Interviewer: The target is a DUF960 family protein from Macrococcus, possibly a single domain of it: MTKMKAPERYITRGIQGNLSPHLQQILFSLVDTRDNDAEKNGQKADYLSVFHIKRKDKRHIQIKMLQEQPPYNLKYMIQSIEDFKKSKVYVVREDDIDPFYIMLLPTEY

The starting binder is a nanobody: DVQLQESGGGLVQAGGSLRLSCAASGSLDSFARVGWWRQAPGKEREFVARILRYGVIELADSVKGRFTISIDSAENTLALQMNRLKPEDTAVYYCFASLGVGYWGQGTQVTVSS

Structure prediction before any mutation:
């Protein structure tokens, strides 16, 4: 089966001003992994992914990825000293036929 | 089916401005994507500008800083403000909207003379 082109990725102005490109890329990669795993199992992942980002110490950030249907809760630790001003981020998949992703703040949803 | 109708095209001198408008028979806010494409003689149709959900705007590199795209929700119209026009902007401009299925307008001619 021919592999489909990866969906395009977009961020809102809120994300651009509040989350580094490095963290943006990490969050999109986690969505890609989750969606690829669902596709391999003949399943459809939730259109909404919720991320909680928490500084655990001087060098570590925890990223928790949640979805509602089916329930999914994974935690990731990354080594980073970078700052971030927002701790909750959404990634939404739009358009089931020609899909793309938008990363946004909950206040923009 | 959604119907899209462009207006505002015409002839303008290089350096000038035009504002294109697209009226839609269905709510523009219901689409995942709304935007503008253009086609110059002998060339393929190319992307110009679009608005995605949650206020995300994407512009082609060739028009960044010169073109602005917006939706007037009260009038249910999509607008393209084109400033500092160049002869290479000469094309038929098409309104586009999609949610899975895509809908195109009939096009409006923009001609920029040197």
């Amino acid at each position: 089966m021919t592999k489909m082109k990866a969906p395009e990725r977009y961020i809102t102005r809120g994300i651009q001003g509040n989350l580094s490109p490095h963290l943006q890329q990490i969050l999109f990669s986690l969505v890609d992994t989750r969606d690829n795993d669902a596709e391999k199992n003949g399943q459809k992942a939730d259109y909404l992914s919720v991320f909680h980002i928490k500084r655990k110490d001087k060098r570590h950030i925890q990223i928790k990825m949640l979805q509602e249907q089916p329930p999914y809760n994974l935690k990731y630790m990354i080594q980073s000293i970078e700052d971030f001003k927002k701790s909750k981020v959404y990634v939404v998949r739009e358009d089931d036929i020609d899909p793309f992703y938008i990363m946004l703040l909950p206040t923009e949803y | 089916d959604v119907q899209l109708q462009e207006s505002g095209g015409g002839l303008v001198q290089a350096g000038g401005s035009l504002r294109l408008s697209c009226a839609a028979s269905g709510s523009l806010d219901s689409f995942a994507r709304v935007g503008w494409w253009r086609q110059a003689p002998g060339k393929e149709r190319e992307f110009v500008a679009r608005i995605l959900r949650y206020g995300v705007i994407e512009l082609a590199d060739s028009v960044k800083g010169r073109f602005t795209i917006s939706i007037d929700s009260a009038e249910n119209t999509l607008a393209l403000q084109m400033n500092r026009l160049k002869p290479e902007d000469t094309a038929v401009y098409y309104c586009f909207a999609s949610l899975g299925v895509g809908y195109w307008g009939q096009g409006t001619q923009v001609t920029v003379s040197s």

Where do they meet?

Designer: The site spans target strands carrying Tyr10, Glu94, Phe100 and Ile102, and an acidic loop with Asp95, Asp96 and Asp98. The binder's CDR2 loop lies on the strands, while CDR1 and CDR3 reach the acidic loop. Numbering is sequential along each chain, without an antibody scheme. All structures and outcomes here are computed, not measured.

Interviewer: The binder's Val56 rests against the target's Tyr10, Thr12 and Ile102. What does mutating valine 56 to serine do?

Designer: It is predicted to be strongly deleterious, leaving no reliable pose. Serine is smaller and polar, so it probably cannot cover that largely nonpolar patch.

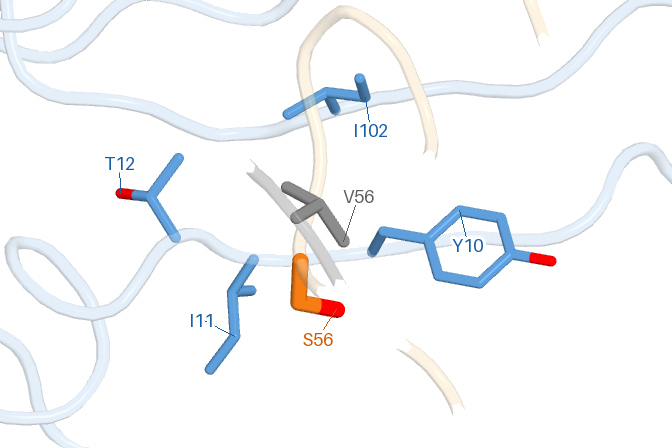
Valine 56 to serine on the parent's pose, with the old side chain gray, the new one orange, and target Tyr10, Thr12 and Ile102 blue. Dashes in these pictures mark polar contacts in a single prediction; the text follows the consensus of the predictions, so the two can differ.

Interviewer: Nearby in CDR2, Leu52 touches the target's Tyr10 and Phe100. What about leucine 52 to asparagine?

Designer: The modelled interface deteriorates sharply, and the binder's placement becomes uncertain. A polar amide is likely a poor substitute for leucine against two aromatic rings.

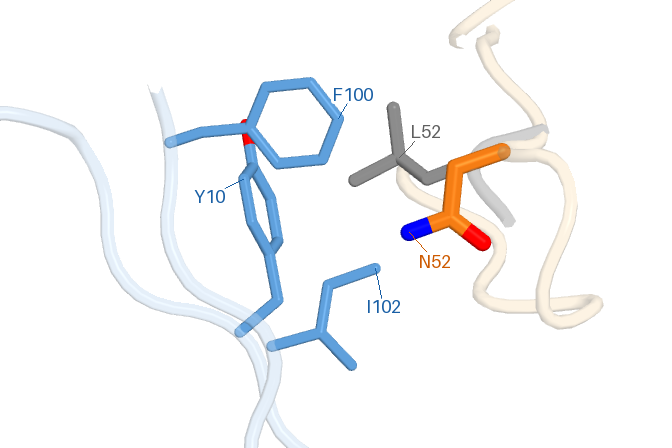
Leucine 52 to asparagine on the parent's pose, with target Tyr10, Phe100 and Ile102.

Interviewer: The binder's Tyr54 hydrogen-bonds to target Glu94 and lies against Val92, Ile102, Leu104 and Tyr109. And tyrosine 54 to valine?

Designer: That is predicted to be highly deleterious, with no dependable arrangement of the chains. Valine is hydrophobic, but presumably too short to span this cluster.

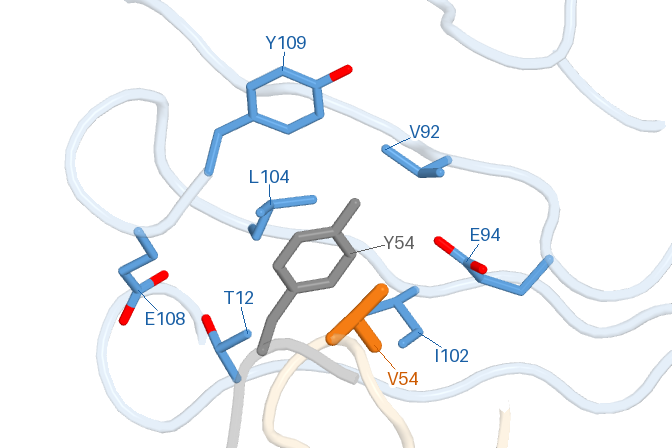
Tyrosine 54 to valine on the parent's pose, with target Val92, Ile102, Leu104 and Tyr109.

Interviewer: Its neighbour Arg53 leans on target Glu94 in a salt bridge. How does arginine 53 to asparagine fare?

Designer: The modelled interface deteriorates greatly, and no convincing complex emerges. Asparagine has neither the charge nor the reach that the pairing seems to require.

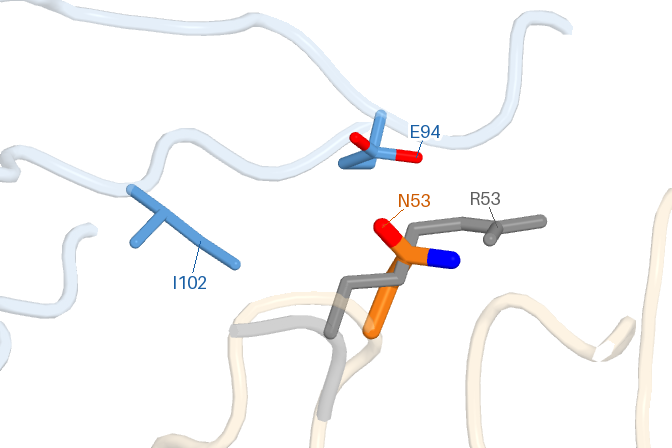
Arginine 53 to asparagine on the parent's pose, with target Glu94 and Ile102.

Interviewer: In CDR1, Arg33 forms salt bridges with target Asp95 and Asp98, hydrogen-bonds to the Asp98 backbone and touches Phe100. What follows from arginine 33 to aspartate?

Designer: It is predicted to be roughly neutral, so the parent sequence stays. Asp33 sits near the like-charged target Asp96, and some contacts with the strands disappear. However, the binder's Ala32, Ser98 and Gly100 all pick up Asp96, which may compensate.

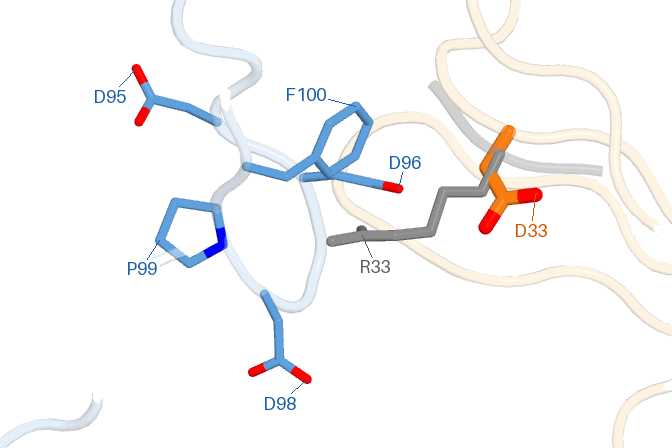
Arginine 33 to aspartate, with target Asp95, Asp96, Asp98 and Phe100.

Interviewer: The binder's Glu58 touches target Tyr10 and hydrogen-bonds to it. What about glutamate 58 to aspartate?

Designer: The modelled interface improves, and this variant becomes the parent sequence. The shorter Asp58 keeps the charge and still touches Tyr10, but loses the hydrogen bond. The contacts don't explain the gain.

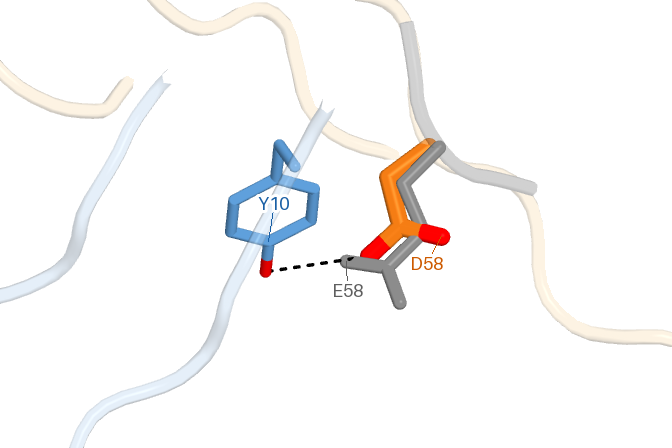
Glutamate 58 to aspartate, with target Tyr10.

Interviewer: In this parent, Tyr54 bonds to target Glu94 and contacts Ile102, Leu104 and Tyr109. What does tyrosine 54 to tryptophan do?

Designer: It is predicted to be severely deleterious, without a trustworthy pose. The larger double ring may not fit where tyrosine does.

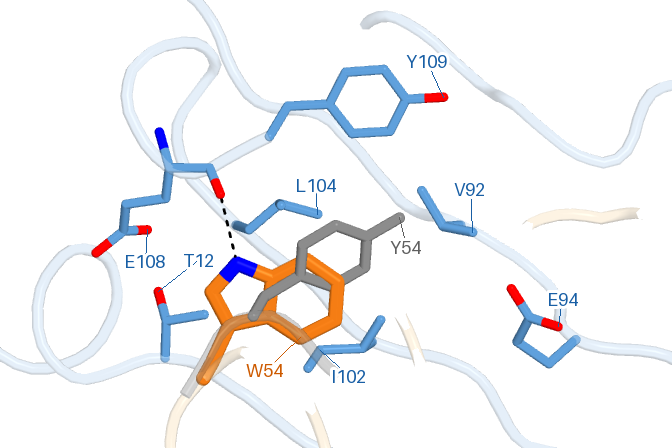
Tyrosine 54 to tryptophan, with target Glu94, Ile102, Leu104 and Tyr109.

Interviewer: And leucine 52 to isoleucine, where the binder meets target Tyr10 and Phe100?

Designer: That is predicted to be about neutral and isn't carried forward. Ile52 retains both rings and adds target Ile102. Elsewhere, contacts move from target Asp95 to Asp96, and the binder's Tyr54 loses its hydrogen bond. Set beside asparagine, this suggests that hydrophobicity matters more here than exact branching.

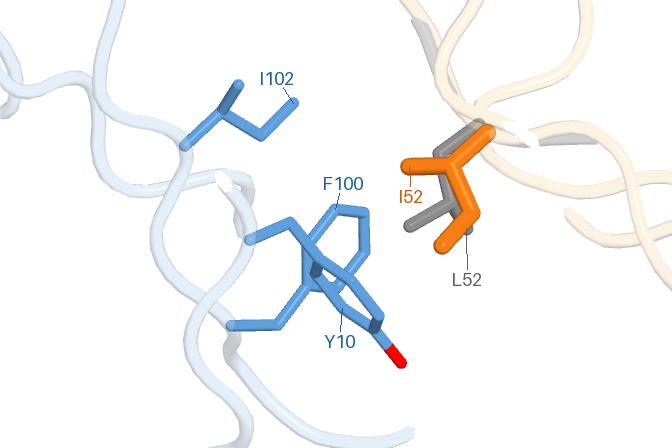
Leucine 52 to isoleucine, with target Tyr10, Phe100 and Ile102.

Interviewer: In CDR3, the backbone of Gly100 hydrogen-bonds to target Asp95. How does glycine 100 to tryptophan fare?

Designer: The modelled interface deteriorates. The backbone bond goes and the ring only grazes target Ile97, so the added bulk seems to offer little in return.

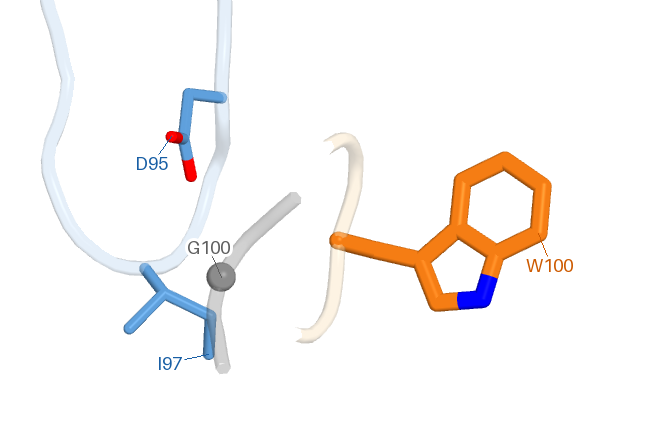
Glycine 100 to tryptophan, with target Asp95 and Ile97.

Interviewer: What about tyrosine 54 to arginine, replacing the ring that meets target Glu94 and the hydrophobic cluster?

Designer: It is predicted to be strongly deleterious, and the binder cannot be placed reliably. Arginine could in principle pair with Glu94, but its charge probably sits badly against Ile102 and Leu104.

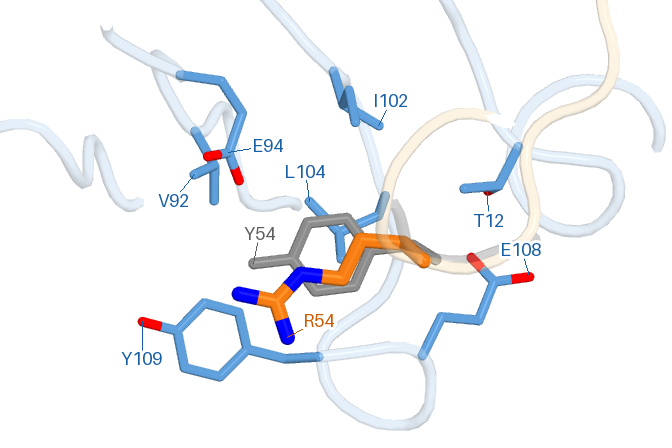
Tyrosine 54 to arginine, with target Glu94, Ile102, Leu104 and Tyr109.

Interviewer: And arginine 53 to glycine, at the binder's salt bridge with target Glu94?

Designer: The modelled interface deteriorates steeply, leaving the pose unresolved. Like asparagine, glycine removes the positive charge, which points to that bridge as an anchor.

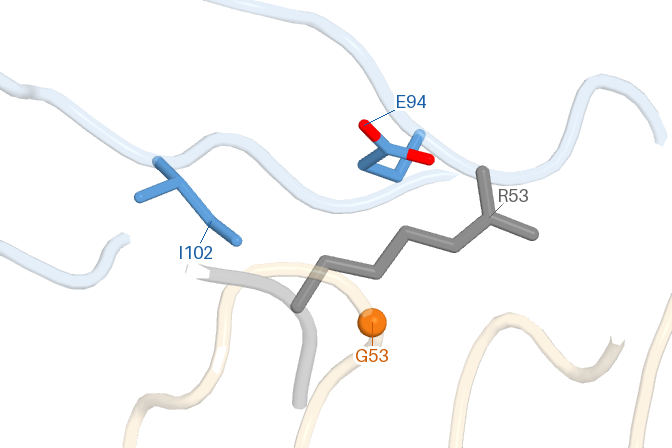
Arginine 53 to glycine on the parent's pose, with target Glu94 and Ile102.

Interviewer: The binder's Val56 still covers target Tyr10, Thr12 and Ile102. What comes of valine 56 to histidine?

Designer: It is predicted to be very deleterious, with no credible complex. A smaller and a larger polar residue both fare badly, so the patch appears to prefer something compact and nonpolar.

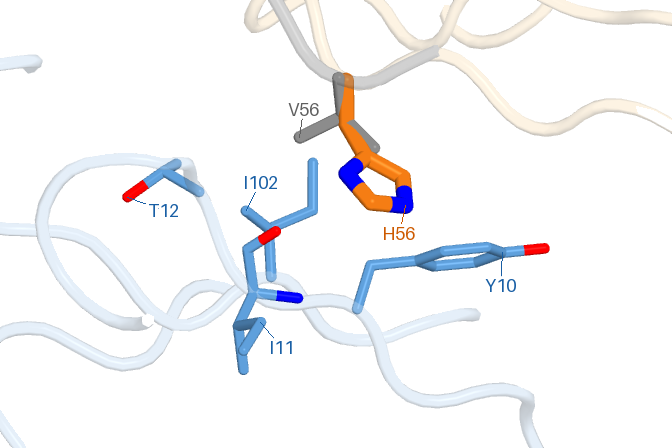
Valine 56 to histidine on the parent's pose, with target Tyr10, Thr12 and Ile102.

Interviewer: The binder's Arg33 pairs with target Asp95 and Asp98 and touches Phe100. What about arginine 33 to isoleucine?

Designer: The modelled interface deteriorates. Ile33 keeps only Phe100, and other losses include the salt bridge from binder Arg50 to target Glu8. Unlike the aspartate variant, this one gains nothing at target Asp96, which may explain the difference.

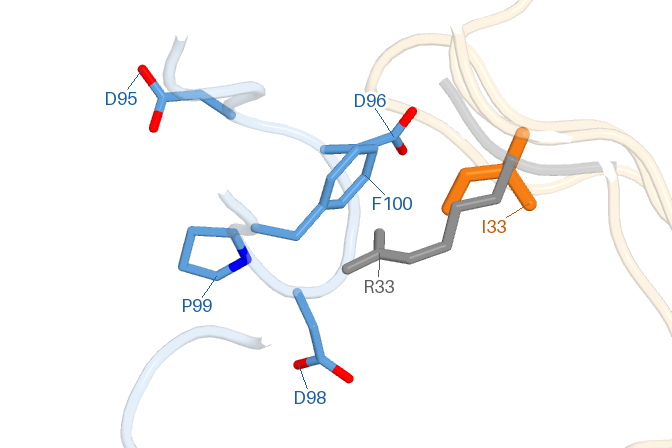
Arginine 33 to isoleucine, with target Asp95, Asp96, Asp98 and Phe100.

Interviewer: And glycine 100 to serine, where the binder's backbone bonds to target Asp95?

Designer: It is predicted to be essentially neutral, and glycine stays. Ser100 loses that bond and just brushes target Ile97, while binder Arg33 trades its salt bridges for one with Asp96. The binder's Ala32 and Ser98 also reach Asp96, a possible compensation that the tryptophan variant lacks.

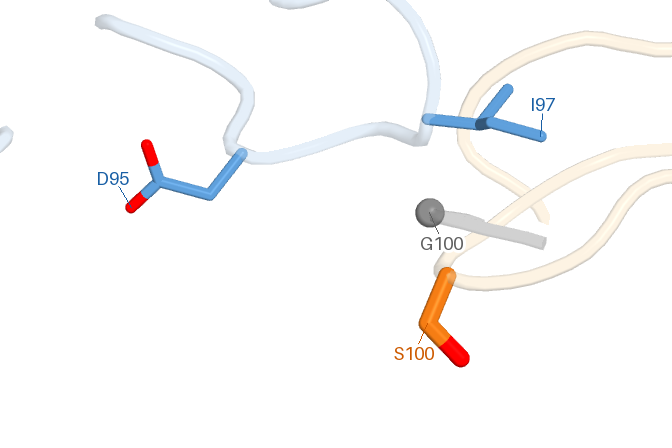
Glycine 100 to serine, with target Asp95 and Ile97.

Interviewer: In CDR1, Ala32 sits against target Phe100. What does alanine 32 to phenylalanine do?

Designer: The modelled interface deteriorates drastically, with no well-defined pose. A rigid, bulky ring may be hard to accommodate beside the target's acidic residues.

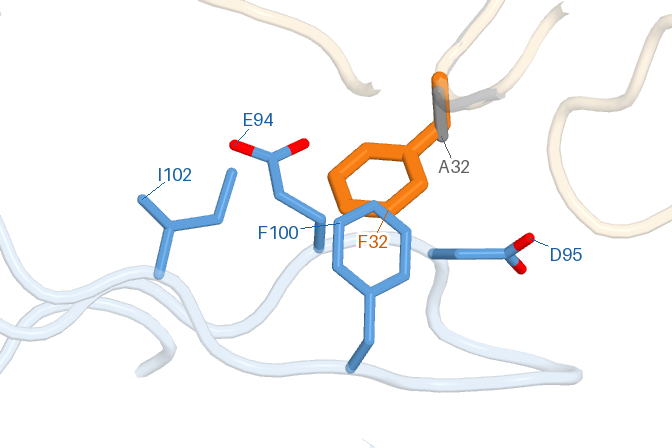
Alanine 32 to phenylalanine on the parent's pose, with target Glu94, Asp95 and Phe100.

Interviewer: How about tyrosine 54 to histidine, facing target Glu94, Ile102, Leu104 and Tyr109?

Designer: It is predicted to be highly deleterious, and the placement is again uncertain. Histidine is aromatic and can hydrogen-bond, but is smaller and more polar. Tyrosine's particular size and nonpolar face seem to matter.

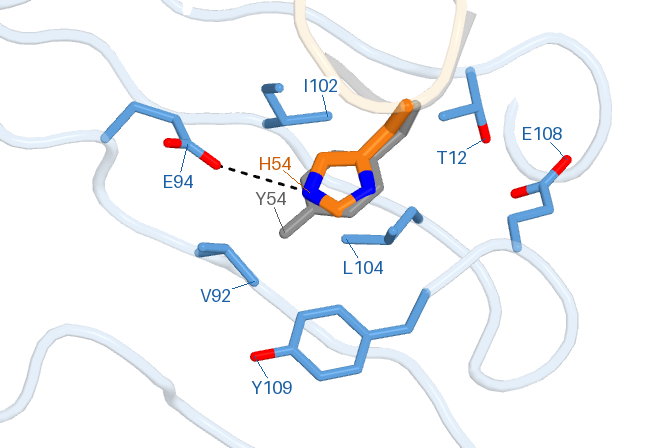
Tyrosine 54 to histidine, with target Glu94, Ile102, Leu104 and Tyr109.

Interviewer: And alanine 32 to arginine, replacing the methyl group that touches target Phe100?

Designer: It is predicted to be beneficial and joins Asp58 in the parent sequence. Arg32 keeps Phe100, reaches target Asp96 and forms a salt bridge with Glu94. The binder's Arg33 and Ser98 also engage Asp96, while the bonds to Asp95 and the binder's Tyr54 hydrogen bond go. Unlike phenylalanine, arginine can probably bend past Phe100 and deliver a complementary charge.

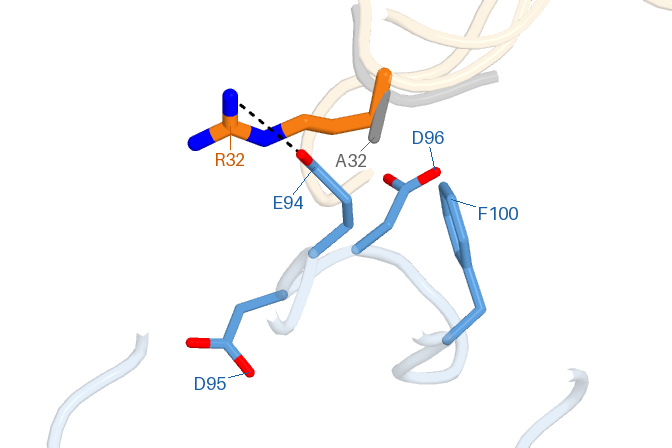
Alanine 32 to arginine, with target Glu94, Asp96 and Phe100.

Interviewer: In CDR3, Val101 makes only glancing contact with target Ile97. What about valine 101 to glutamate?

Designer: The modelled interface improves, and the mutation is kept. Glu101 merely skims target Asp96 and Ile97, so its own contacts don't explain this. The binder's Arg32 gains a hydrogen bond to the target's Asp95 backbone, suggesting an indirect effect.

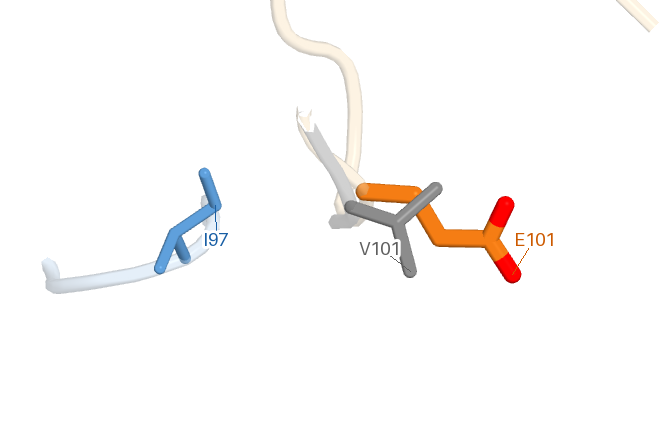
Valine 101 to glutamate, with target Ile97.

Interviewer: Which design comes out best?

Designer: The one combining glutamate 58 to aspartate, alanine 32 to arginine and valine 101 to glutamate. Its interface is confidently predicted and far better than the starting one: DVQLQESGGGLVQAGGSLRLSCAASGSLDSFRRVGWWRQAPGKEREFVARILRYGVIDLADSVKGRFTISIDSAENTLALQMNRLKPEDTAVYYCFASLGEGYWGQGTQVTVSS

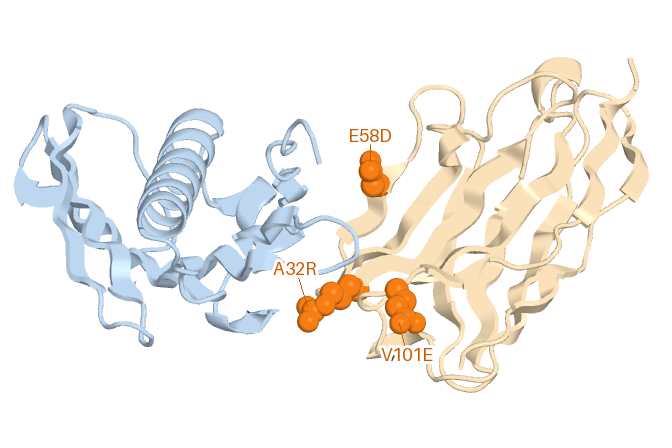
The final complex, with the target pale blue, the binder pale orange and the mutated side chains as orange spheres.

Interviewer: So what does this target want from a binder?

Designer: The predictions favor a closely fitted CDR2 on the target's strands: tyrosine at 54 against the hydrophobic cluster, valine at 56, leucine or isoleucine at 52, and arginine at 53 paired with target Glu94. The binder's Arg50 also bonds to target Glu8 and Tyr10, though no variant tests it.

Around that core, they favor arginines at binder positions 32 and 33 facing the acidic residues, although aspartate is tolerated at 33, and a small residue at 100. Aspartate at 58 and glutamate at 101 are favored for less clear reasons. They argue against replacing the binder's Tyr54, removing the charge at 53, and placing polar residues at 52 or 56, isoleucine at 33, or bulky rings at 32 or 100.